# Fitting a nanobody to an archaeal DDE domain

A tryptophan sits on a strand of this target, next to a helix that brings leucine and phenylalanine to the same patch. The target is a DDE domain-containing protein from Candidatus Calditenuaceae archaeon HR02, possibly just one domain of it, and the binder is a 126-residue nanobody. All the structures and binding effects here are computed, and none should be taken as an experimental result.

Target sequence: MFMGFLDGLRTPVPVVLYALFLIDDTEVRLGGSSAWFFIAYEPLERKILGMWLSWTRNQLVVERFLRELVRRFGRHPVYADGGSHYLAACKSLGLEHRV

Starting nanobody: EVQLVESGGGLVQAGDSLRLSCTASGRTSGIILMAWFRQAPGKEREFVSVIVLIKFIIDYADSVRGRFSISADSAKNTVYLQMNSLKPEDTAVYYCAVKLAQLGGFVTLGDPFQHWGQGTQVTVSS

A model of the two together, with the target as the first chain:
Amino acid sequence: MFMGFLDGLRTPVPVVLYALFLIDDTEVRLGGSSAWFFIAYEPLERKILGMWLSWTRNQLVVERFLRELVRRFGRHPVYADGGSHYLAACKSLGLEHRV
Amino acid sequence: EVQLVESGGGLVQAGDSLRLSCTASGRTSGIILMAWFRQAPGKEREFVSVIVLIKFIIDYADSVRGRFSISADSAKNTVYLQMNSLKPEDTAVYYCAVKLAQLGGFVTLGDPFQHWGQGTQVTVSS
């Protein structure tokens, strides 16, 4: 039921409109190995939109993450670093990439 | 196993402040975030605040934004909830919860949390 207090802002409910996706990633240690933590944030609404943990940091992972964001929150500009994996993923999905 | 112990609850007057603490012990290495929830009598449990420990990213329920403040002391495996300008509608049992690392999936704050504390009662009288 927790239609997700984050997701609760998307339907039918919020007068709040999402304007952008701010995406960040960082390396984390899991069981002696490195993994990559991705987080999407809407900074104007100060909401965490979603998270993804992966062994890899590449275009495919970013595409999967972005596809889920779009499915849940619609299409919006993506603010992320200028890495080629973000550029390629945004181009592949037809999303505006801003650095 | 992860154990969570909340403390700091009590009876206060409207306008007062309280600080709740939640300390994690046991196998804590996989914790990626810690959150506070609350449940008033006869109501569904609701989200209050969260801190993402890896990036120190913070979120709040709209009903507490500007009045409540979450923080963490990673050396003590402890998060705090500073509750200011308390109102009678803040009366509830407050629960601490953690979410553990999970590979390969899209995760939101609405997804189940793996470990919960027993709760601490906060009562705000007018």
């Amino acid at each position: 039921m927790f239609m997700g207090f984050l997701d609760g802002l998307r339907t039918p409910v919020p007068v709040v409109l999402y304007a952008l996706f701010l995406i960040d990633d960082t390396e984390v240690r899991l069981g002696g190995s490195s993994a990559w933590f991705f987080i999407a944030y809407e900074p104007l609404e100060r909401k965490i939109l979603g998270m993804w943990l992966s062994w890899t940091r590449n275009q495919l992972v970013v595409e999967r993450f972005l596809r889920e964001l779009v499915r849940r929150f619609g299409r919006h500009p993506v603010y992320a670093d200028g890495g080629s994996h973000y550029l390629a993923a945004c181009k592949s999905l037809g999303l505006e990439h801003r650095v | 196993e992860v154990q969570l112990v909340e403390s700091g609850g009590g009876l206060v007057q409207a306008g007062d402040s309280l600080r709740l603490s939640c300390t994690a012990s046991g196998r804590t290495s996989g914790i990626i975030l810690m959150a506070w929830f609350r449940q008033a009598p006869g109501k569904e449990r609701e989200f209050v605040s969260v801190i993402v420990l890896i990036k120190f990213i913070i979120d709040y329920a709209d009903s507490v934004r500007g009045r409540f403040s979450i923080s963490a002391d990673s050396a003590k495996n402890t998060v705090y909830l500073q509750m200011n300008s308390l109102k009678p509608e803040d009366t509830a049992v407050y629960y601490c919860a953690v979410k553990l690392a999970q590979l390969g999936g899209f995760v939101t704050l609405g997804d189940p949390f793996q470990h919960w504390g027993q709760g601490t009662q906060v009562t705000v009288s007018s």

Residues are numbered sequentially along each chain, without an antibody numbering scheme. At the start, the nanobody's CDR3 loop made backbone hydrogen bonds to the target strand carrying that tryptophan, W52, while CDR2 covered neighboring strands. A script chose the mutations, all on the binder, and applied each set to the running best.

## 1. L33M+L109F

In the starting design, L33 in CDR1 rested against the target's M51, and L109 in CDR3 against its I48. Per the model, binding moved downward after these mutations, so they were dropped.

Both replacements kept their partners, but the salt bridge from binder D62 to target K47 disappeared. A flexible methionine or a bulky ring may have fitted less neatly than leucine.

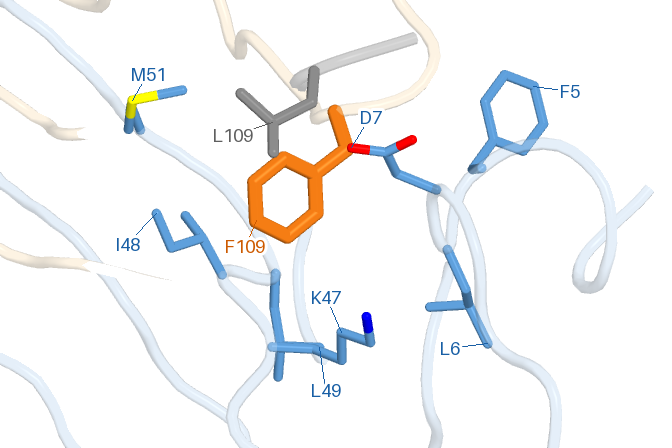
L109F near target K47, I48 and M51, with the old side chain in gray, the new one in orange and target residues in blue. Each close-up shows one of several predicted models, with close polar atoms joined by dashes; only those that persist from model to model count as bonds in the text.

## 2. L33F+Q102Y+F106T

L33 lay on target M51, and Q102 grazed target L53. F106, in CDR3, sat in a pocket formed by the target's G50, W52, F65, E68, L69 and R72. In silico, affinity fell far below that of the running best.

The model could not place this nanobody reliably. Swapping a large ring for a small, polar threonine plausibly emptied the pocket, though the other mutations may have contributed.

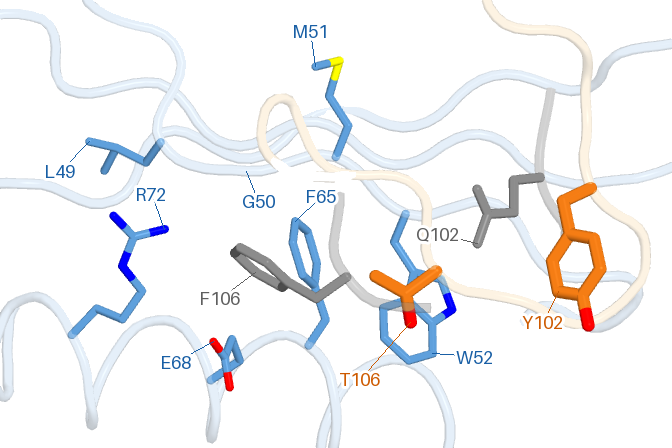
F106T and Q102Y, with target W52, F65, E68 and R72.

## 3. L103F+L109P+G110T

Within CDR3, L103 covered the target's L30, L53, S54 and W55, L109 met its I48, and G110 brushed its F2 and F5. The predicted effect was binding neither stronger nor weaker, and the starting design stayed.

F103 also reached target A35, P109 touched both I48 and M51, and T110 found no lasting partner. The patch around position 103 seemed to have room for a ring, but the extra contacts brought no net gain.

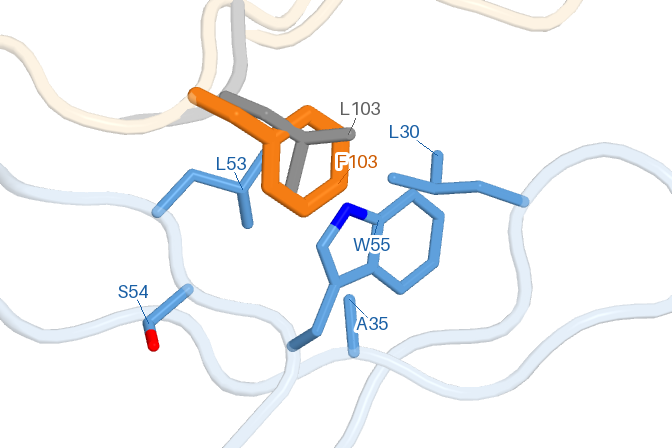
L103F among target L30, A35, L53, S54 and W55.

## 4. G105P+G110I

Both CDR3 glycines touched the target only lightly, G105 along M51 to L53 and G110 at F2 and F5. Modelled binding dropped sharply relative to the running best.

P105 still skimmed the strand, I110 had no stable contact, and binder D59 and R65 even gained hydrogen bonds. These contacts do not explain the drop. Proline restricts the backbone and lacks an amide hydrogen, which may have strained a loop that pairs with a target strand.

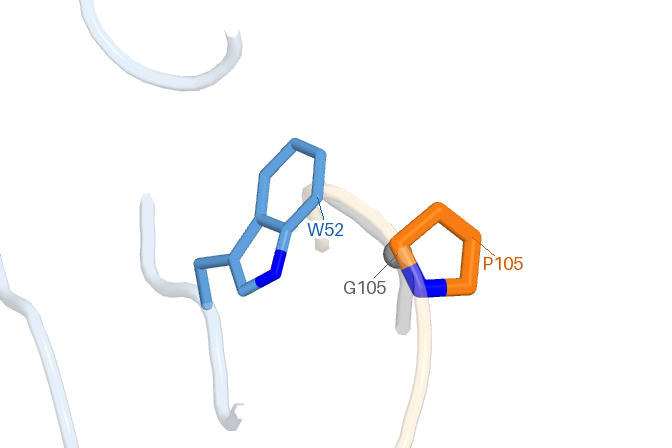
G105P beside target W52.

## 5. V50F+D59Q+F106M

In CDR2, V50 just reached target I48, and D59 lay loosely along target R46 to I48. F106 occupied the W52 pocket. This variant's computed affinity declined relative to the running best.

F50 settled against I48, Q59 hydrogen-bonded to the R46 backbone, and M106 met the same pocket residues as before. However, binder L33 lost M51, I57 lost I39, and the D62 salt bridge broke. The added bulk may have disturbed nearby packing, or methionine may have filled the pocket less well than a flat ring.

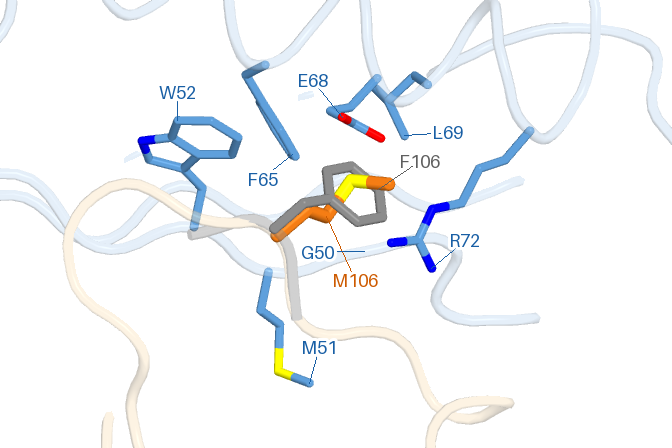
F106M with target G50, W52, F65, E68, L69 and R72.

## 6. L33F+G110L

L33 leaned on target M51, while G110 passed close to target F2 and F5. The likely effect, as modelled, was weaker binding.

F33 kept M51, L110 made no persistent contact, and D62 again parted from target K47. Neither larger side chain gained a partner, so their bulk may simply have been awkward to accommodate.

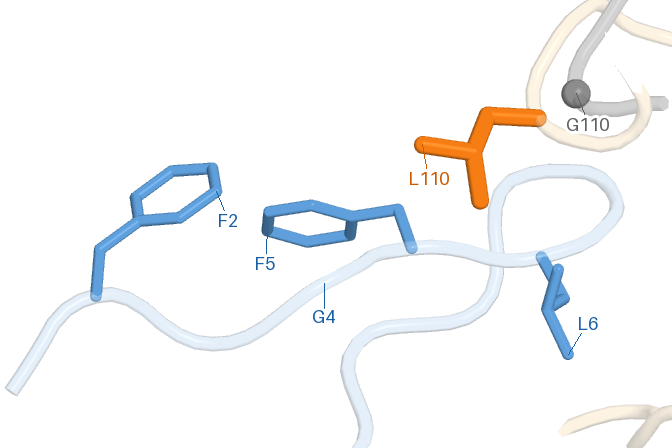
G110L near target F2, G4, F5 and L6.

## 7. G104V+F106Y

G104 made a backbone hydrogen bond with target L53, two positions before F106 in the W52 pocket. According to the model, binding moved downward from the running best.

Y106 kept the pocket contacts and added a hydrogen bond to the target's L49 backbone, but V104 lost its hold on the strand. A branched valine may have disrupted the backbone pairing, so tyrosine cannot be judged on its own here.

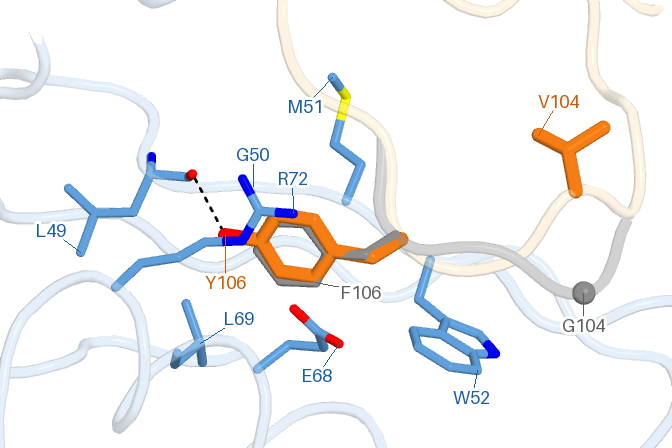
F106Y and G104V, with target L49, M51, W52, L69 and R72.

## 8. I32P+I54K+F106P

I32 in CDR1 grazed the target's F37, I54 in CDR2 lay against its V28 and F37, and F106 filled the W52 pocket. In silico, this variant's affinity was far below the running best's.

No dependable binding pose emerged. The mutations put a charge on a hydrophobic patch, removed the pocket's ring and introduced prolines into two loops, any of which could have been costly.

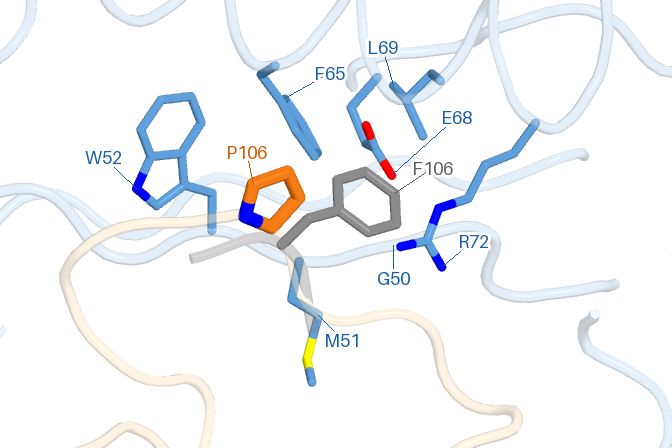
F106P with target W52, F65, E68, L69 and R72.

## 9. I32L+V107I

I32 had only a glancing contact with target F37, and V107 in CDR3 shared a backbone hydrogen bond with target M51. The predicted effect was stronger binding, and this variant became the running best.

L32 now sat firmly on F37, while I107 kept the hydrogen bond and added side-chain contact with M51. Small adjustments in hydrophobic shape probably improved the fit. The D62 salt bridge was lost here too, suggesting that it was not decisive.

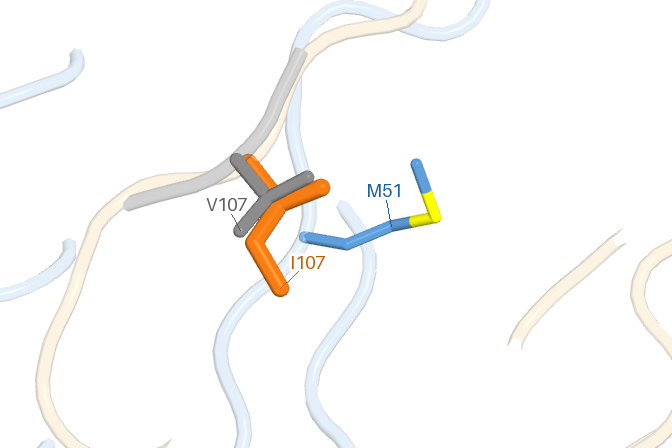
V107I beside target M51.

## 10. I57V+L103I+G105V

I57 in CDR2 touched the target's I39, Y41 and I48. L103 covered target L30 and L53 to W55, and G105 skimmed M51 and W52. Per the model, binding moved upward, and all three mutations were carried forward.

V57 and I103 kept the same partners, and V105 remained a light contact. Elsewhere, binder K55 met target F37 and A101 met L30. The contacts leave the cause unclear, though valine's preference for extended backbones may have helped position 105 lie along the strand.

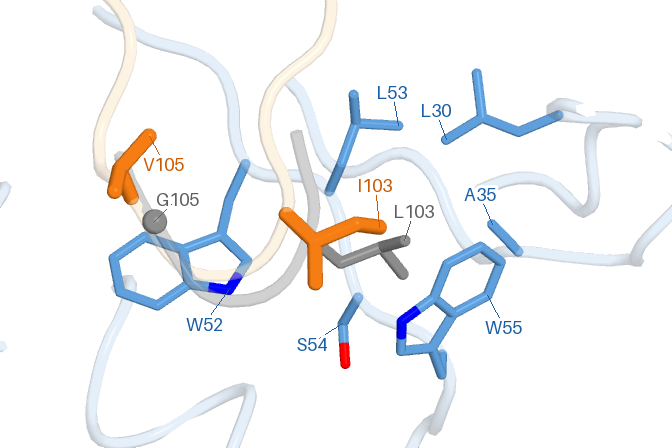
L103I and G105V, with target L30, W52, L53 and W55.

## 11. L109P+D111Y+P112G

L109 rested on target I48, while D111 and P112, further along CDR3, had no regular partners. Computed affinity improved over the running best, and this variant took its place.

P109 kept I48, Y111 reached the target's F2 and M3, and G112 stayed clear. Binder V52 also gained target M51, and R65 hydrogen-bonded to the R46 backbone. The gain could have come from the new aromatic contact or from moving a proline and so reshaping the loop.

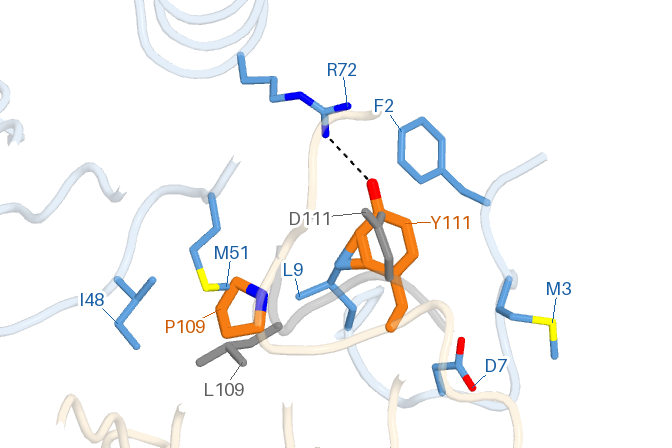
L109P and D111Y, with target F2, M3, I48 and M51.

## 12. F56G+A101I+Q114D

A101 in CDR3 touched target L30, whereas F56 in CDR2 and Q114 in CDR3 had no sustained contact. The expected effect was binding neither stronger nor weaker, so the running best was retained.

I101 extended to target L53, and the other two positions stayed off the interface. More hydrophobic contact at this edge apparently added little, unless the accompanying mutations offset it.

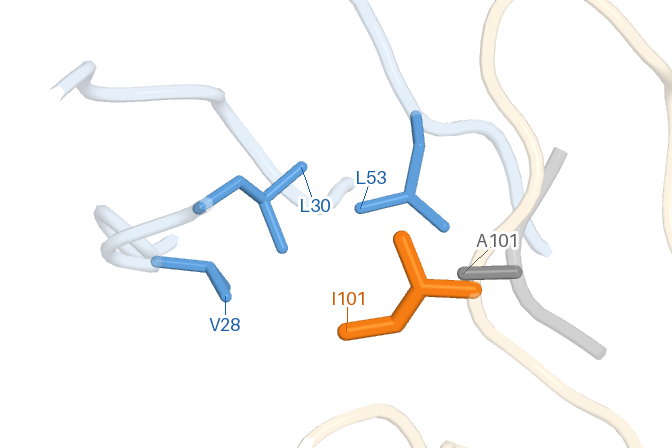
A101I near target V28, L30 and L53.

## 13. G30S+F113Y

Neither the binder's G30, in CDR1, nor its F113, in CDR3, touched the target consistently. Modelled binding moved neither up nor down, and the mutations were not kept.

The new residues also lacked partners, as might be expected of modest changes away from the interface.

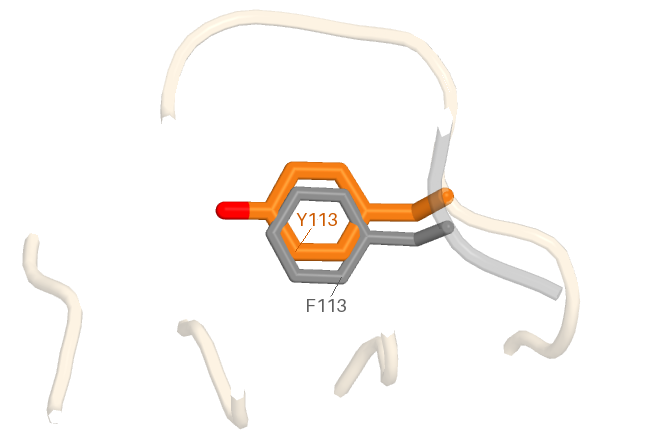
F113Y, with no target residue close enough to be drawn.

## 14. I58P+I103H+I107G

I58 in CDR2 brushed target I48, and I103 covered target L30 and L53 to W55. I107 held target M51 through both backbone and side chain. In silico, affinity declined steeply relative to the running best.

The pose shifted. H103 hydrogen-bonded to W55 but left L30 and L53, and G107 kept only its backbone bond. P58 still grazed I48, while binder V52 lost M51 and Y60 lost its backbone bond to K47. The new polar contacts probably could not replace the lost hydrophobic packing.

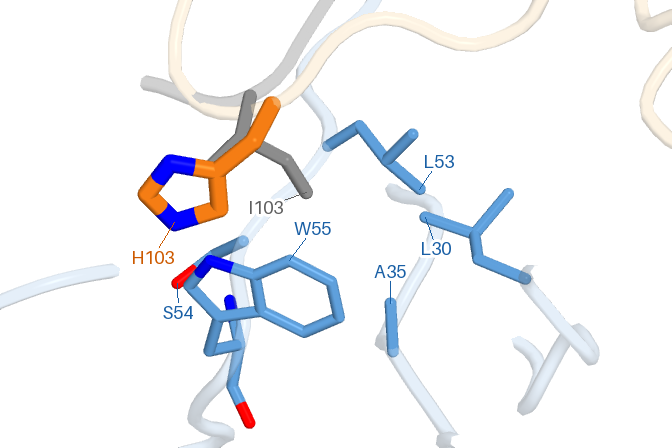
I103H among target L30, A35, L53, S54 and W55.

## 15. G104D+F106Q

G104 paired with the backbone of target L53, and F106 sat between target W52 and the helix. The predicted effect was weaker binding than the running best's.

D104 preserved the backbone bond. Q106 still touched W52, F65 and E68 but no longer reached G50, L69 or R72. A polar amide was probably a poor substitute for the ring, although the new charge at 104 may also have mattered.

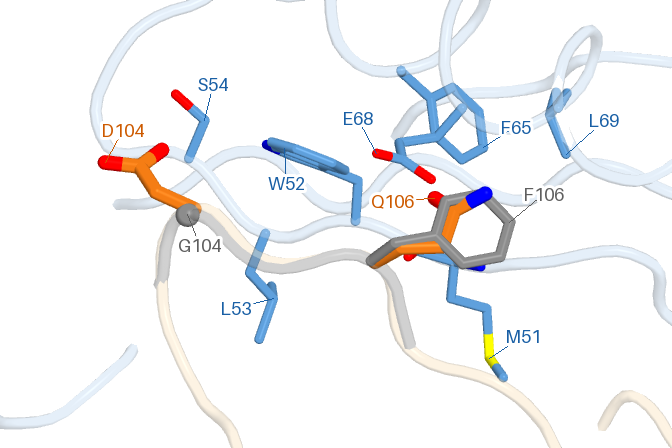
F106Q and G104D, with target W52, L53, F65, E68 and L69.

## 16. I103L+Y111D

These mutations restored two starting residues. I103 had covered target L30 and L53 to W55, and Y111 had touched target F2 and M3. Per the model, binding stayed about level, and the running best was unchanged.

L103 kept the same partners, while D111 lost its contacts. Unless the two effects cancelled, neither I103 nor Y111 was central to the earlier gains, which points toward the mutations that accompanied them.

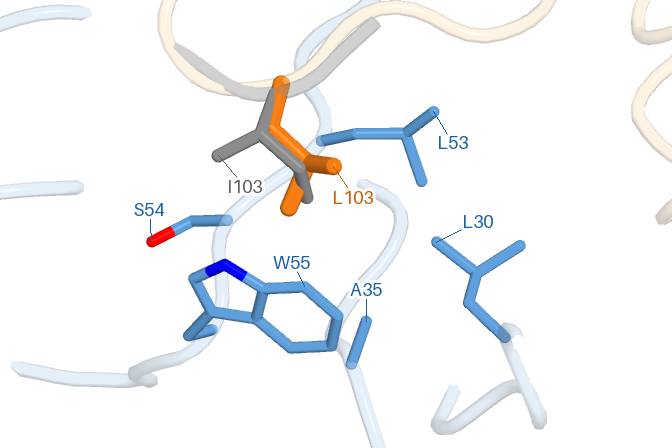
I103L among target L30, A35, L53, S54 and W55.

## 17. L32M+D59P+G110S

L32 lay on target F37, and G110 had no steady partner. D59 now rested against target K47 and I48 and hydrogen-bonded to the I48 backbone. This variant's computed affinity declined relative to the running best.

M32 added target M51, and S110 stayed unengaged. P59 touched I48 without the hydrogen bond, and binder Y60 and R65 lost their bonds to the K47 and R46 backbones. Proline plausibly loosened this whole polar edge.

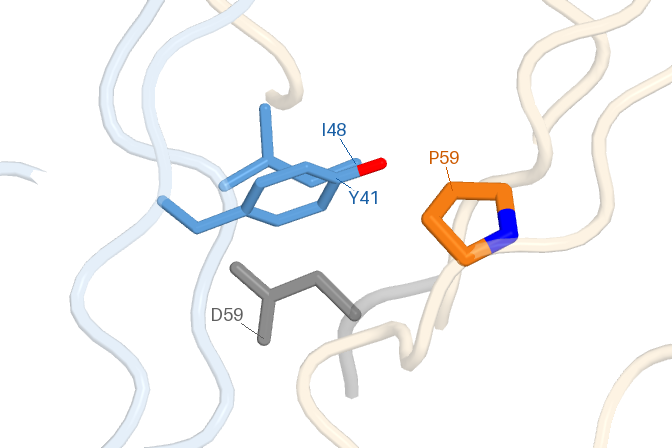
D59P near target Y41 and I48, with the old binder laid onto the new pose.

## 18. L33T+A101L+F106L

L33 touched target M51, A101 touched target L30, and F106 filled the W52 pocket. The likely effect, as modelled, was much weaker binding.

T33 let go of M51, and L106 no longer reached L69, although L101 gained L53. Binder L32 also lost F37, and R65 lost R46. Smaller side chains at 33 and 106 probably left gaps in the hydrophobic center.

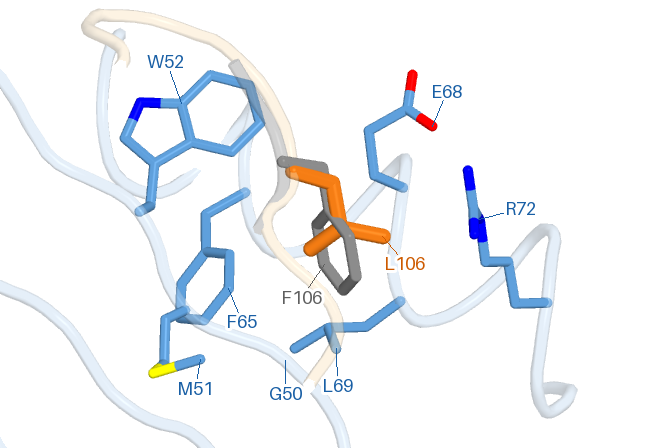
F106L with target G50, W52, F65, E68, L69 and R72.

## What the predictions favor

The best design was variant 11, carrying I32L+I57V+L103I+G105V+V107I+L109P+D111Y+P112G. It was predicted to bind far better than the starting nanobody, with a confidently modelled interface.

Final nanobody: EVQLVESGGGLVQAGDSLRLSCTASGRTSGILLMAWFRQAPGKEREFVSVIVLIKFVIDYADSVRGRFSISADSAKNTVYLQMNSLKPEDTAVYYCAVKLAQIGVFITPGYGFQHWGQGTQVTVSS

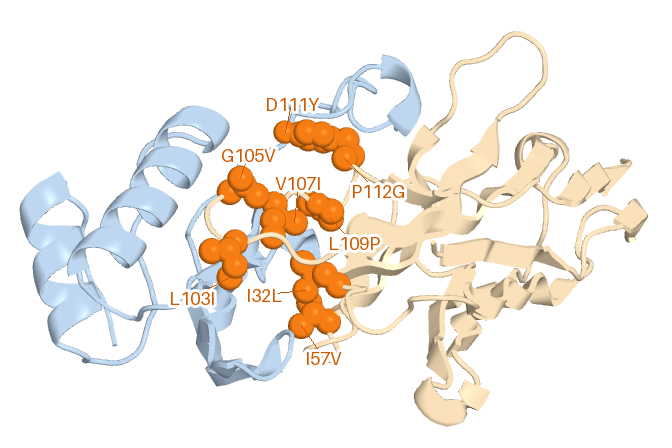
The whole final complex, with the target in pale blue, the binder in pale orange and side chains that differ from the start as orange spheres.

The predictions favor a CDR3 that pairs with the target's M51 and L53 backbone, through binder I107 and G104, and sets F106 into the pocket beside target W52. Every variant that replaced F106 or L33 fared worse, though each carried other mutations too.

Around that center, the model prefers moderately sized hydrophobic side chains: binder L32 and I54 on target F37, L33 and I107 on M51, V57 and P109 on I48, and leucine or isoleucine at 103 on L30 and L53. Valine at 105 and glycine at 112 came with predicted gains, while the Y111 contact appeared optional. At the rim, binder K55 pairs with target D24, and D59, Y60 and R65 hydrogen-bond to the backbone of target R46 to I48.

The predictions argue against small or polar residues at 106, polar or charged ones on the hydrophobic patches, and proline at 58, 59, 105 or 106. Replacing G110 never accompanied a gain, and extra contacts were no guide to improvement when the central packing or backbone pairing suffered.